Researcher: The target is the bacterial chemotaxis histidine kinase CheA: MTNENIKIIFAEDDDLTREMYSVKFHIDGFDIVSVRSGKEALKSIENRIPDVIVSDIVMPDGDGLFLLEKVKDKSETKKIPFIVLTNLFSDEDKKEALALGADEYLVKADTTPKNLVEKVKNIIKNK

The starting nanobody is: QVQLQESGGGLVAAGGSLRLSCAASGNISDLFQVGWYRQAPGKERELVASIIYGVIILYADSVKGRFTISRDNAKNTVYLAMASLKPEDTAVYYCAATEEDSFSPDNIRLGSYAYWGQGTQVTVSS

Modelled complex:
Amino acid sequence: MTNENIKIIFAEDDDLTREMYSVKFHIDGFDIVSVRSGKEALKSIENRIPDVIVSDIVMPDGDGLFLLEKVKDKSETKKIPFIVLTNLFSDEDKKEALALGADEYLVKADTTPKNLVEKVKNIIKNK
Amino acid sequence: QVQLQESGGGLVAAGGSLRLSCAASGNISDLFQVGWYRQAPGKERELVASIIYGVIILYADSVKGRFTISRDNAKNTVYLAMASLKPEDTAVYYCAATEEDSFSPDNIRLGSYAYWGQGTQVTVSS
Repeated sequence: MTNENIKIIFAEDDDLTREMYSVKFHIDGFDIVSVRSGKEALKSIENRIPDVIVSDIVMPDGDGLFLLEKVKDKSETKKIPFIVLTNLFSDEDKKEALALGADEYLVKADTTPKNLVEKVKNIIKNK
Repeated sequence: QVQLQESGGGLVAAGGSLRLSCAASGNISDLFQVGWYRQAPGKERELVASIIYGVIILYADSVKGRFTISRDNAKNTVYLAMASLKPEDTAVYYCAATEEDSFSPDNIRLGSYAYWGQGTQVTVSS
């Protein structure tokens, strides 16, 4: 089915990681826009409000915490579900992201592209 | 379960060319990834080339520009065309395939949870 109009913004600077997750969302019928930084993500959000944001934390030129803070500071974007998908696995990193308003914190080592798509479907379904 | 049969290995002079074939059971268009790995004596197995989701093509830096991965869906076969071969390309070459996208990106680089062929020896003489 290709009639689902769900837009995802996915911010990830590693080329393979970005491509694998992005292709999976595309195959599953999502409208995915993939970017390499938090600043690029903000520009994409300004063009069109997404249904879900997925972001790594560690990125050049505006990291994922920068993006998270900017998204949560504005009334028009603060309600958008924000999923952190990162290699950082400490409890401190997770607590910090959640305190800043992340809706989910996922570790890449535990989260395949298929798993991420299912998490996004569940978040959309529960809105 | 995917079964894989490699062929095309052998002895070749440096600067020469060789084409490896990997016949897969079932429909290769249904596979999450198919790829070629190699292991030289005393070294860890490494990714050489992979096709992921049927569209993403990866190569190891050491083979870029010299090797080409391709597939023929009608024949359920994956190929590795190797040109400008060097003695350091000497290794056992393995075909590998994964049916599901339950793997992280790092699992592709490592070949985790893949089905494996038996390997075919490529020897490049100086």

Modeller: Every structure and outcome here reflects a computed view of the interface, not a laboratory measurement.

Researcher: What's the verdict on the nanobody replacement V55P, numbering sequentially along the chain?

Modeller: Unfavourable, with far weaker predicted binding. V55 in CDR2 rests against the target's V23, while the proline variant has no reliable pose. Proline restricts the backbone and may distort this loop.

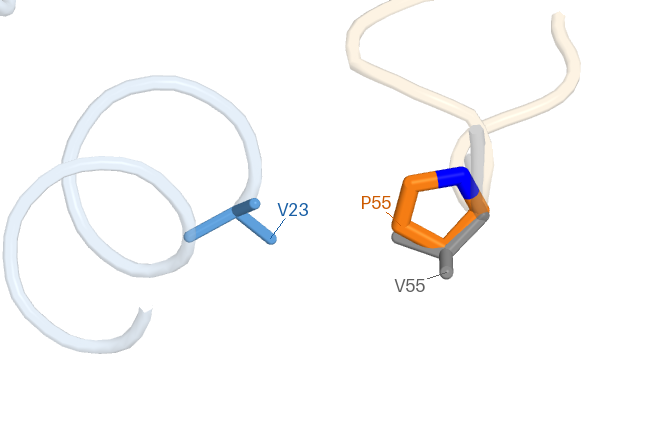
V55P near target V23, with the old side chain gray, the new one orange and the target blue. Here and below, any dashes link polar atoms that lie close in one sampled model; a bond that most other predictions lack is treated as absent in the text.

Researcher: Tell me if P105Y compromises binding.

Modeller: Yes, predicted binding is compromised. P105 in CDR3 nestles among the target's L16, T17, M20 and Y21. Tyrosine keeps only T17 and reaches target K108, suggesting it is too large for that site. New contacts from binder Y53 and F103 to target P113 don't compensate.

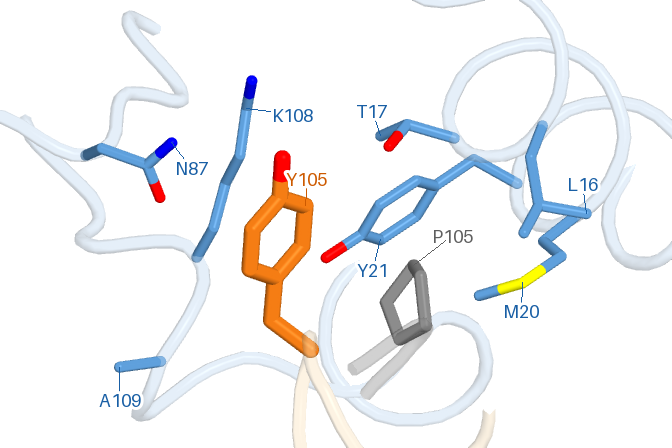
P105Y with target L16, T17, M20, Y21 and K108.

Researcher: If we introduce Y53Q, should we expect improvement?

Modeller: No, expect a steep decline. Y53 in CDR2 spans the target's M20, V23, K24 and I27. With glutamine the binder cannot be placed confidently, probably because a flexible amide cannot cover that largely nonpolar helix face as a ring does.

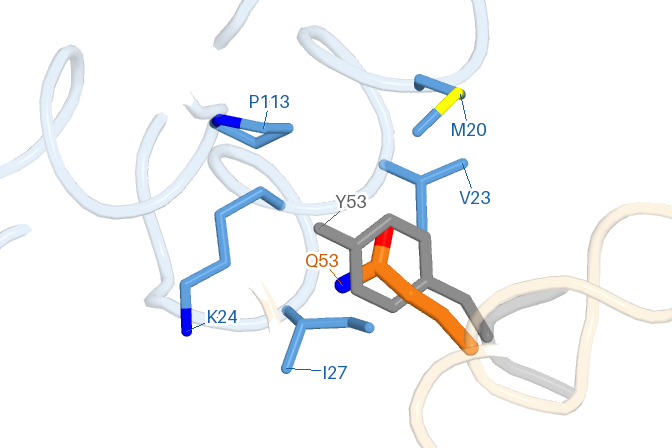
Y53Q with target M20, V23, K24 and I27.

Researcher: How should I56F rank against the parent sequence?

Modeller: Below it in predicted binding. I56 in CDR2 touches the target's E19, M20 and V23. Phenylalanine loses M20, and neighbouring V55 loses target V23. Both side chains are hydrophobic, so shape is the likely problem.

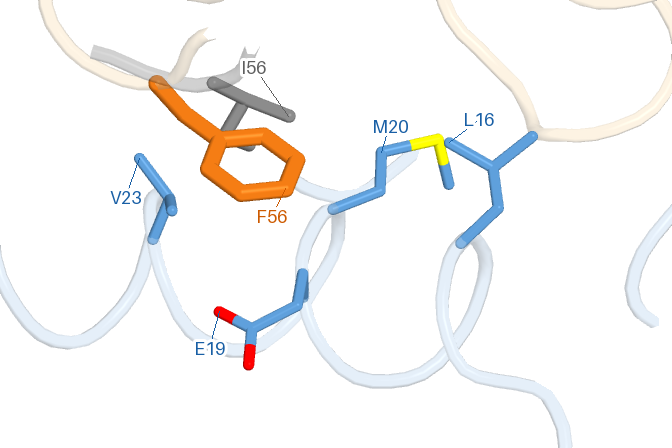
I56F with target E19, M20 and V23.

Researcher: Does I52L strengthen binding?

Modeller: No, modelled binding gets weaker. I52 in CDR2 lies against the target's M20. Leucine only moves the side chain's branch point, but its pose is too uncertain for contacts to explain the decline.

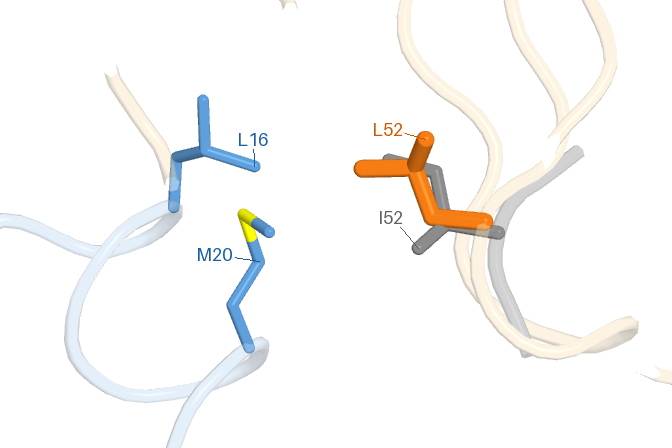
I52L with target L16 and M20.

Researcher: Does Y53V improve complementarity at the interface?

Modeller: No, predicted binding worsens greatly, and no dependable pose emerges. Valine is nonpolar but presumably too short to stretch from target M20 to I27. Together with glutamine, it suggests that this position needs tyrosine's broad surface.

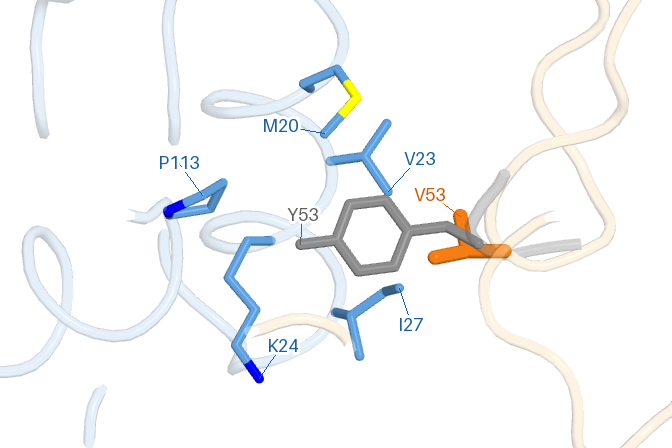
Y53V with target M20, V23, K24 and I27.

Researcher: What's the verdict on V55F?

Modeller: Strongly unfavourable in the prediction. Valine's contact with target V23 gives way to an uncertain pose. A bulky ring may not fit between CDR2 and the helix.

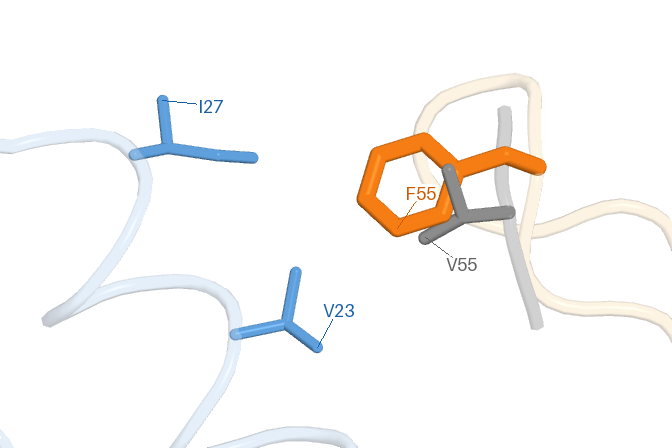
V55F with target V23 and I27.

Researcher: Tell me if F32D compromises binding.

Modeller: It doesn't; it strengthens predicted binding and joins the parent sequence. F32 in CDR1 only grazes the target's M20, and aspartate makes no consistent target contact. The contacts therefore don't explain why a small acid does better than a hydrophobic ring here.

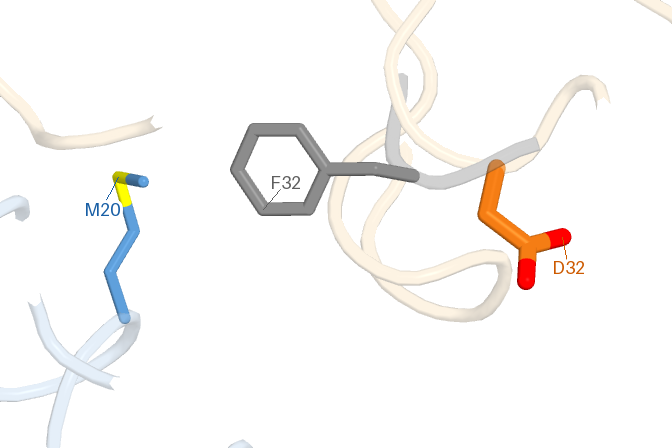
F32D with target M20.

Researcher: If we introduce I52L on this new parent sequence, should we expect improvement?

Modeller: No, expect a decline again. This time leucine meets target M20 just as isoleucine does, but the binder's I108 in CDR3 loses its own M20 contact. The altered branching may disturb how these side chains fit together around the methionine.

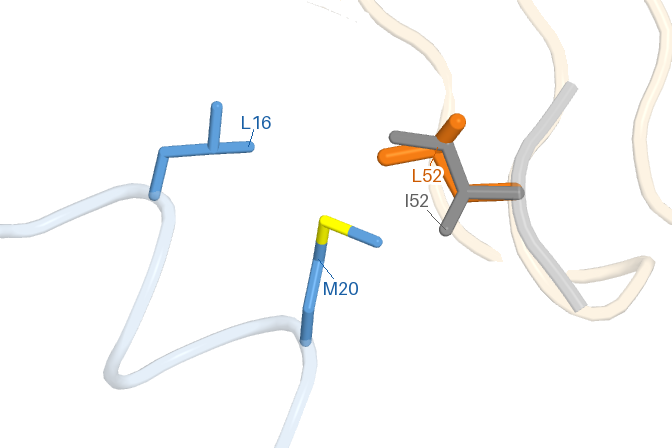
I52L shown beside target L16 and M20.

Researcher: Where should S102V rank?

Modeller: About level with the parent sequence in predicted binding, so serine stays. Both side chains merely brush the target's loop residue T112 from CDR3, so valine probably has little opportunity to bury its nonpolar surface.

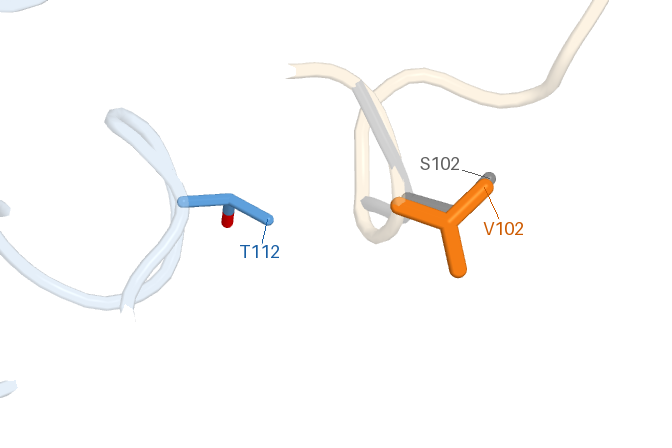
S102V with target T112.

Researcher: Does P105V strengthen binding?

Modeller: No, predicted binding gets weaker. Valine retains the target's L16, T17 and M20 but misses Y21, and binder R109 loses its salt bridge to target D14. Being small and nonpolar seems insufficient; proline's ring may also hold CDR3 in shape.

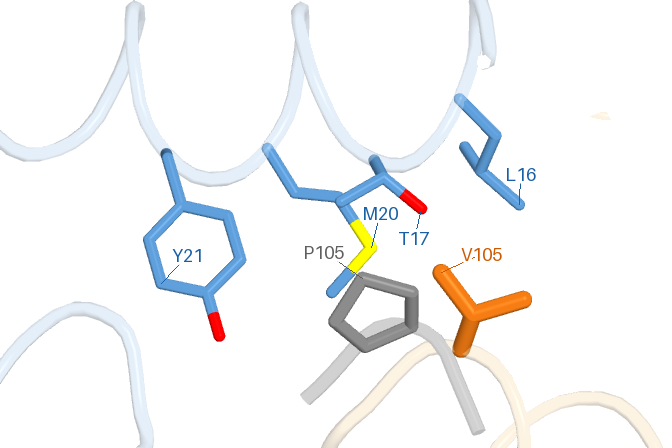
P105V with target L16, T17, M20 and Y21.

Researcher: Does V55I improve complementarity?

Modeller: No, modelled binding is essentially unchanged. In this parent sequence, valine only skims the target's V23 and I27. Isoleucine's extra carbon brings firmer contact with I27 without an evident benefit, and it isn't kept.

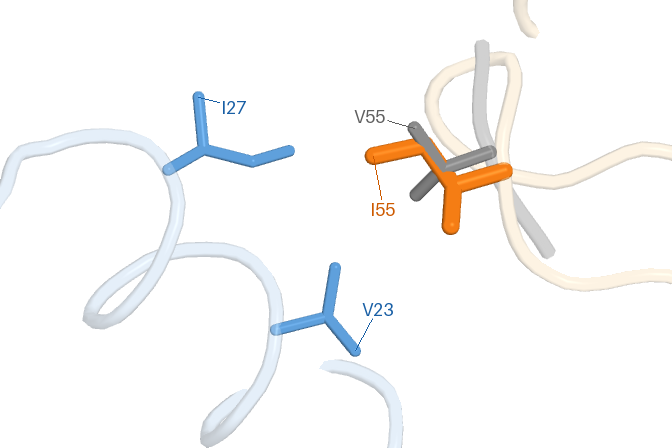
V55I with target V23 and I27.

Researcher: And the verdict on V55L?

Modeller: Neutral, with predicted binding about the same, so valine stays. Leucine also settles against target I27, where valine makes only light contact. The position seems to tolerate slightly larger aliphatic side chains, although the proline and phenylalanine trials, on the earlier parent sequence, suggest limits.

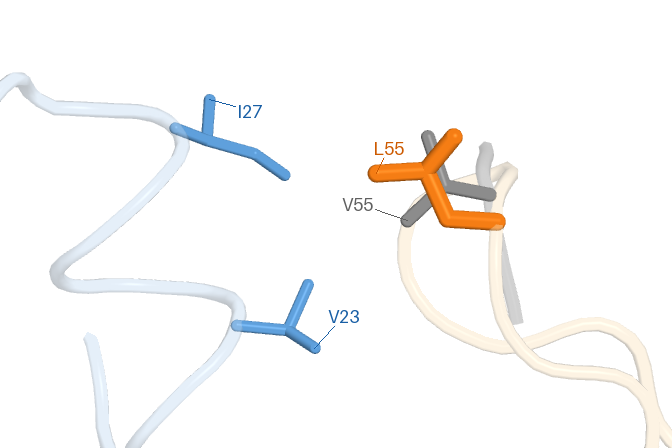
V55L with target V23 and I27.

Researcher: Tell me if S102H compromises binding.

Modeller: It doesn't; predicted binding improves, and the replacement is carried forward alongside F32D. Histidine, like serine, scarcely reaches target T112, while binder P105 loses contact with target Y21. Nothing in those contacts accounts for the gain.

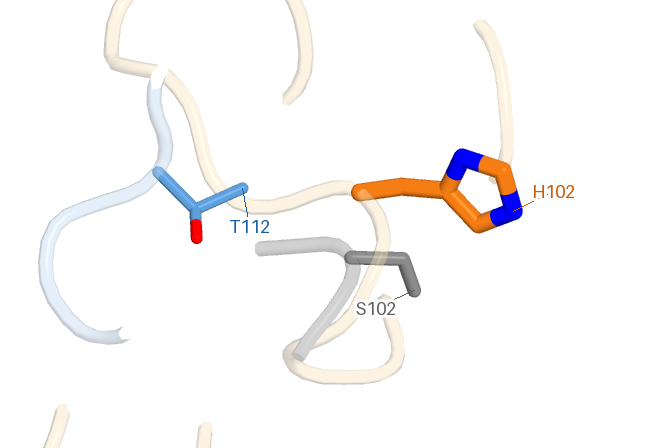
S102H with target T112.

Researcher: If we introduce F103I, should we expect a better binder?

Modeller: Yes, improvement is expected, and it enters the parent sequence. F103 in CDR3 presses against the target's M20, whereas isoleucine lightly touches M20, T112 and P113. Meanwhile binder D101 gains a salt bridge to target K114. The smaller side chain may let the loop settle where those opposite charges can pair.

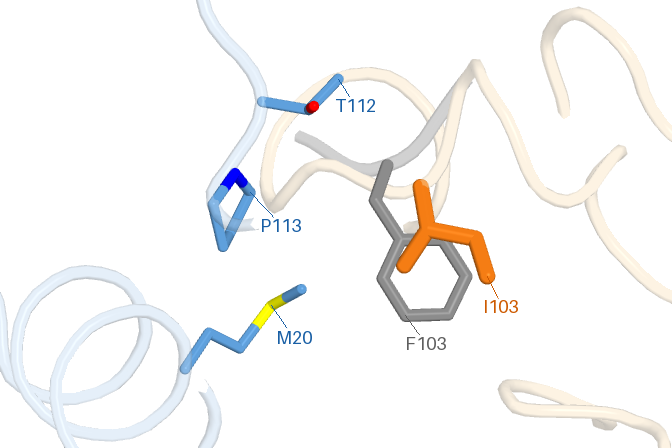
F103I with target M20, T112 and P113.

Researcher: How should I103Y rank against that parent sequence?

Modeller: Far below it in predicted binding. Tyrosine restores close contact with target M20, but the binder's CDR2 loses ground: Y53, I56 and L58 part from target I27, M20 and L16, respectively. A new salt bridge from binder E100 to target K24 doesn't make up for it. Both aromatics fare worse than isoleucine, so a ring here may crowd M20 and shift the interface.

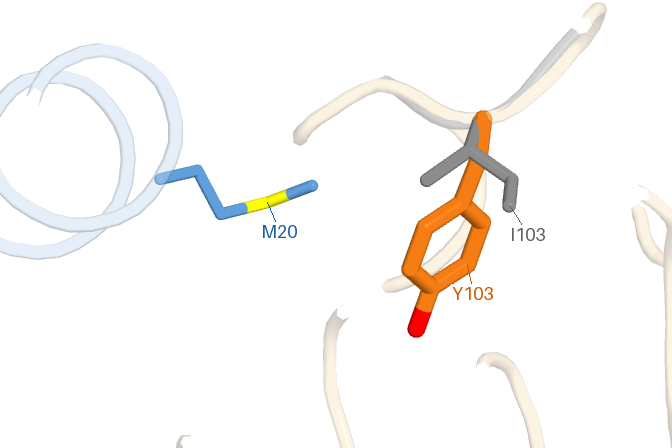
I103Y with target M20.

Researcher: Does E100Q strengthen binding?

Modeller: No, predicted binding stays about the same, and glutamate remains. E100 in CDR3 forms a salt bridge with target K114, while neutral glutamine has no lasting target contact. That bridge seems dispensable, perhaps because binder D101 also pairs with the lysine.

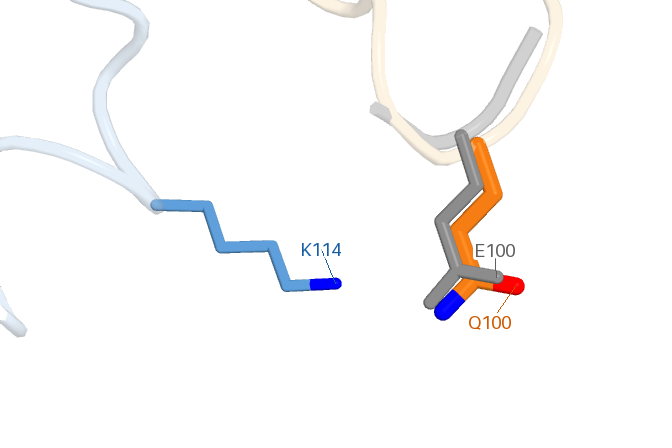
E100Q with target K114.

Researcher: Does P105E improve complementarity?

Modeller: No, modelled binding worsens sharply. Proline's fit among the target's L16, T17, M20 and Y21 is traded for a hydrogen bond to T17 and a negative charge near D14. Binder R109 also loses its salt bridge to D14 and its contact with L16. Charge repulsion probably compounds the lost packing.

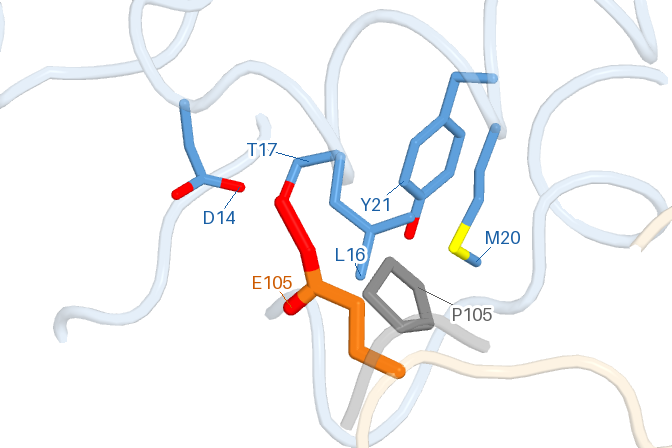
P105E with target D14, L16, T17, M20 and Y21.

Researcher: Which design comes out best overall?

Modeller: The one carrying F32D, S102H and F103I: QVQLQESGGGLVAAGGSLRLSCAASGNISDLDQVGWYRQAPGKERELVASIIYGVIILYADSVKGRFTISRDNAKNTVYLAMASLKPEDTAVYYCAATEEDHISPDNIRLGSYAYWGQGTQVTVSS

Its predicted binding is far better than the starting nanobody's, and its interface is modelled with confidence.

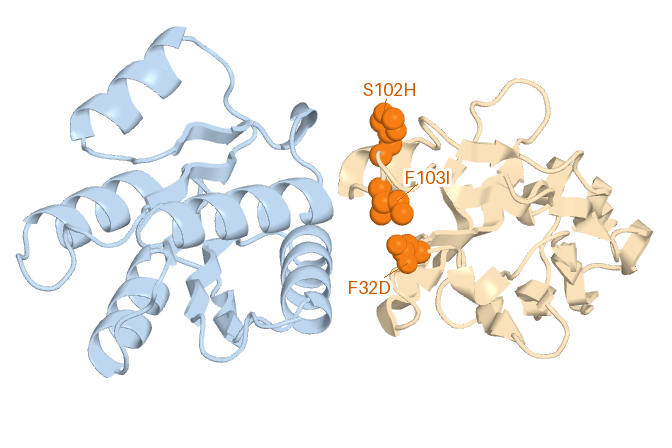
The final complex, with the target pale blue, the binder pale orange and the side chains that differ from the start as orange spheres.

Researcher: What does this target want from a binder?

Modeller: The predictions favour a closely fitted nonpolar surface around the target's M20, extending from L16 to I27. On the binder, that means a broad tyrosine ring at 53, isoleucines at 52 and 56, a modest aliphatic side chain at 55 and proline at 105. L58 and I108 add contacts, though no trial replaces them.

Around that core, binder R109 pairs with target D14, and binder E100 and D101 with target K114, although E100's charge appears optional. The predictions also prefer isoleucine to phenylalanine or tyrosine at 103 and, for unclear reasons, favour aspartate at 32 and histidine at 102.

They argue against shrinking the binder's Y53, leucine at 52, phenylalanine at 55 or 56, proline at 55, and replacing P105, especially with an acid beside the target's D14.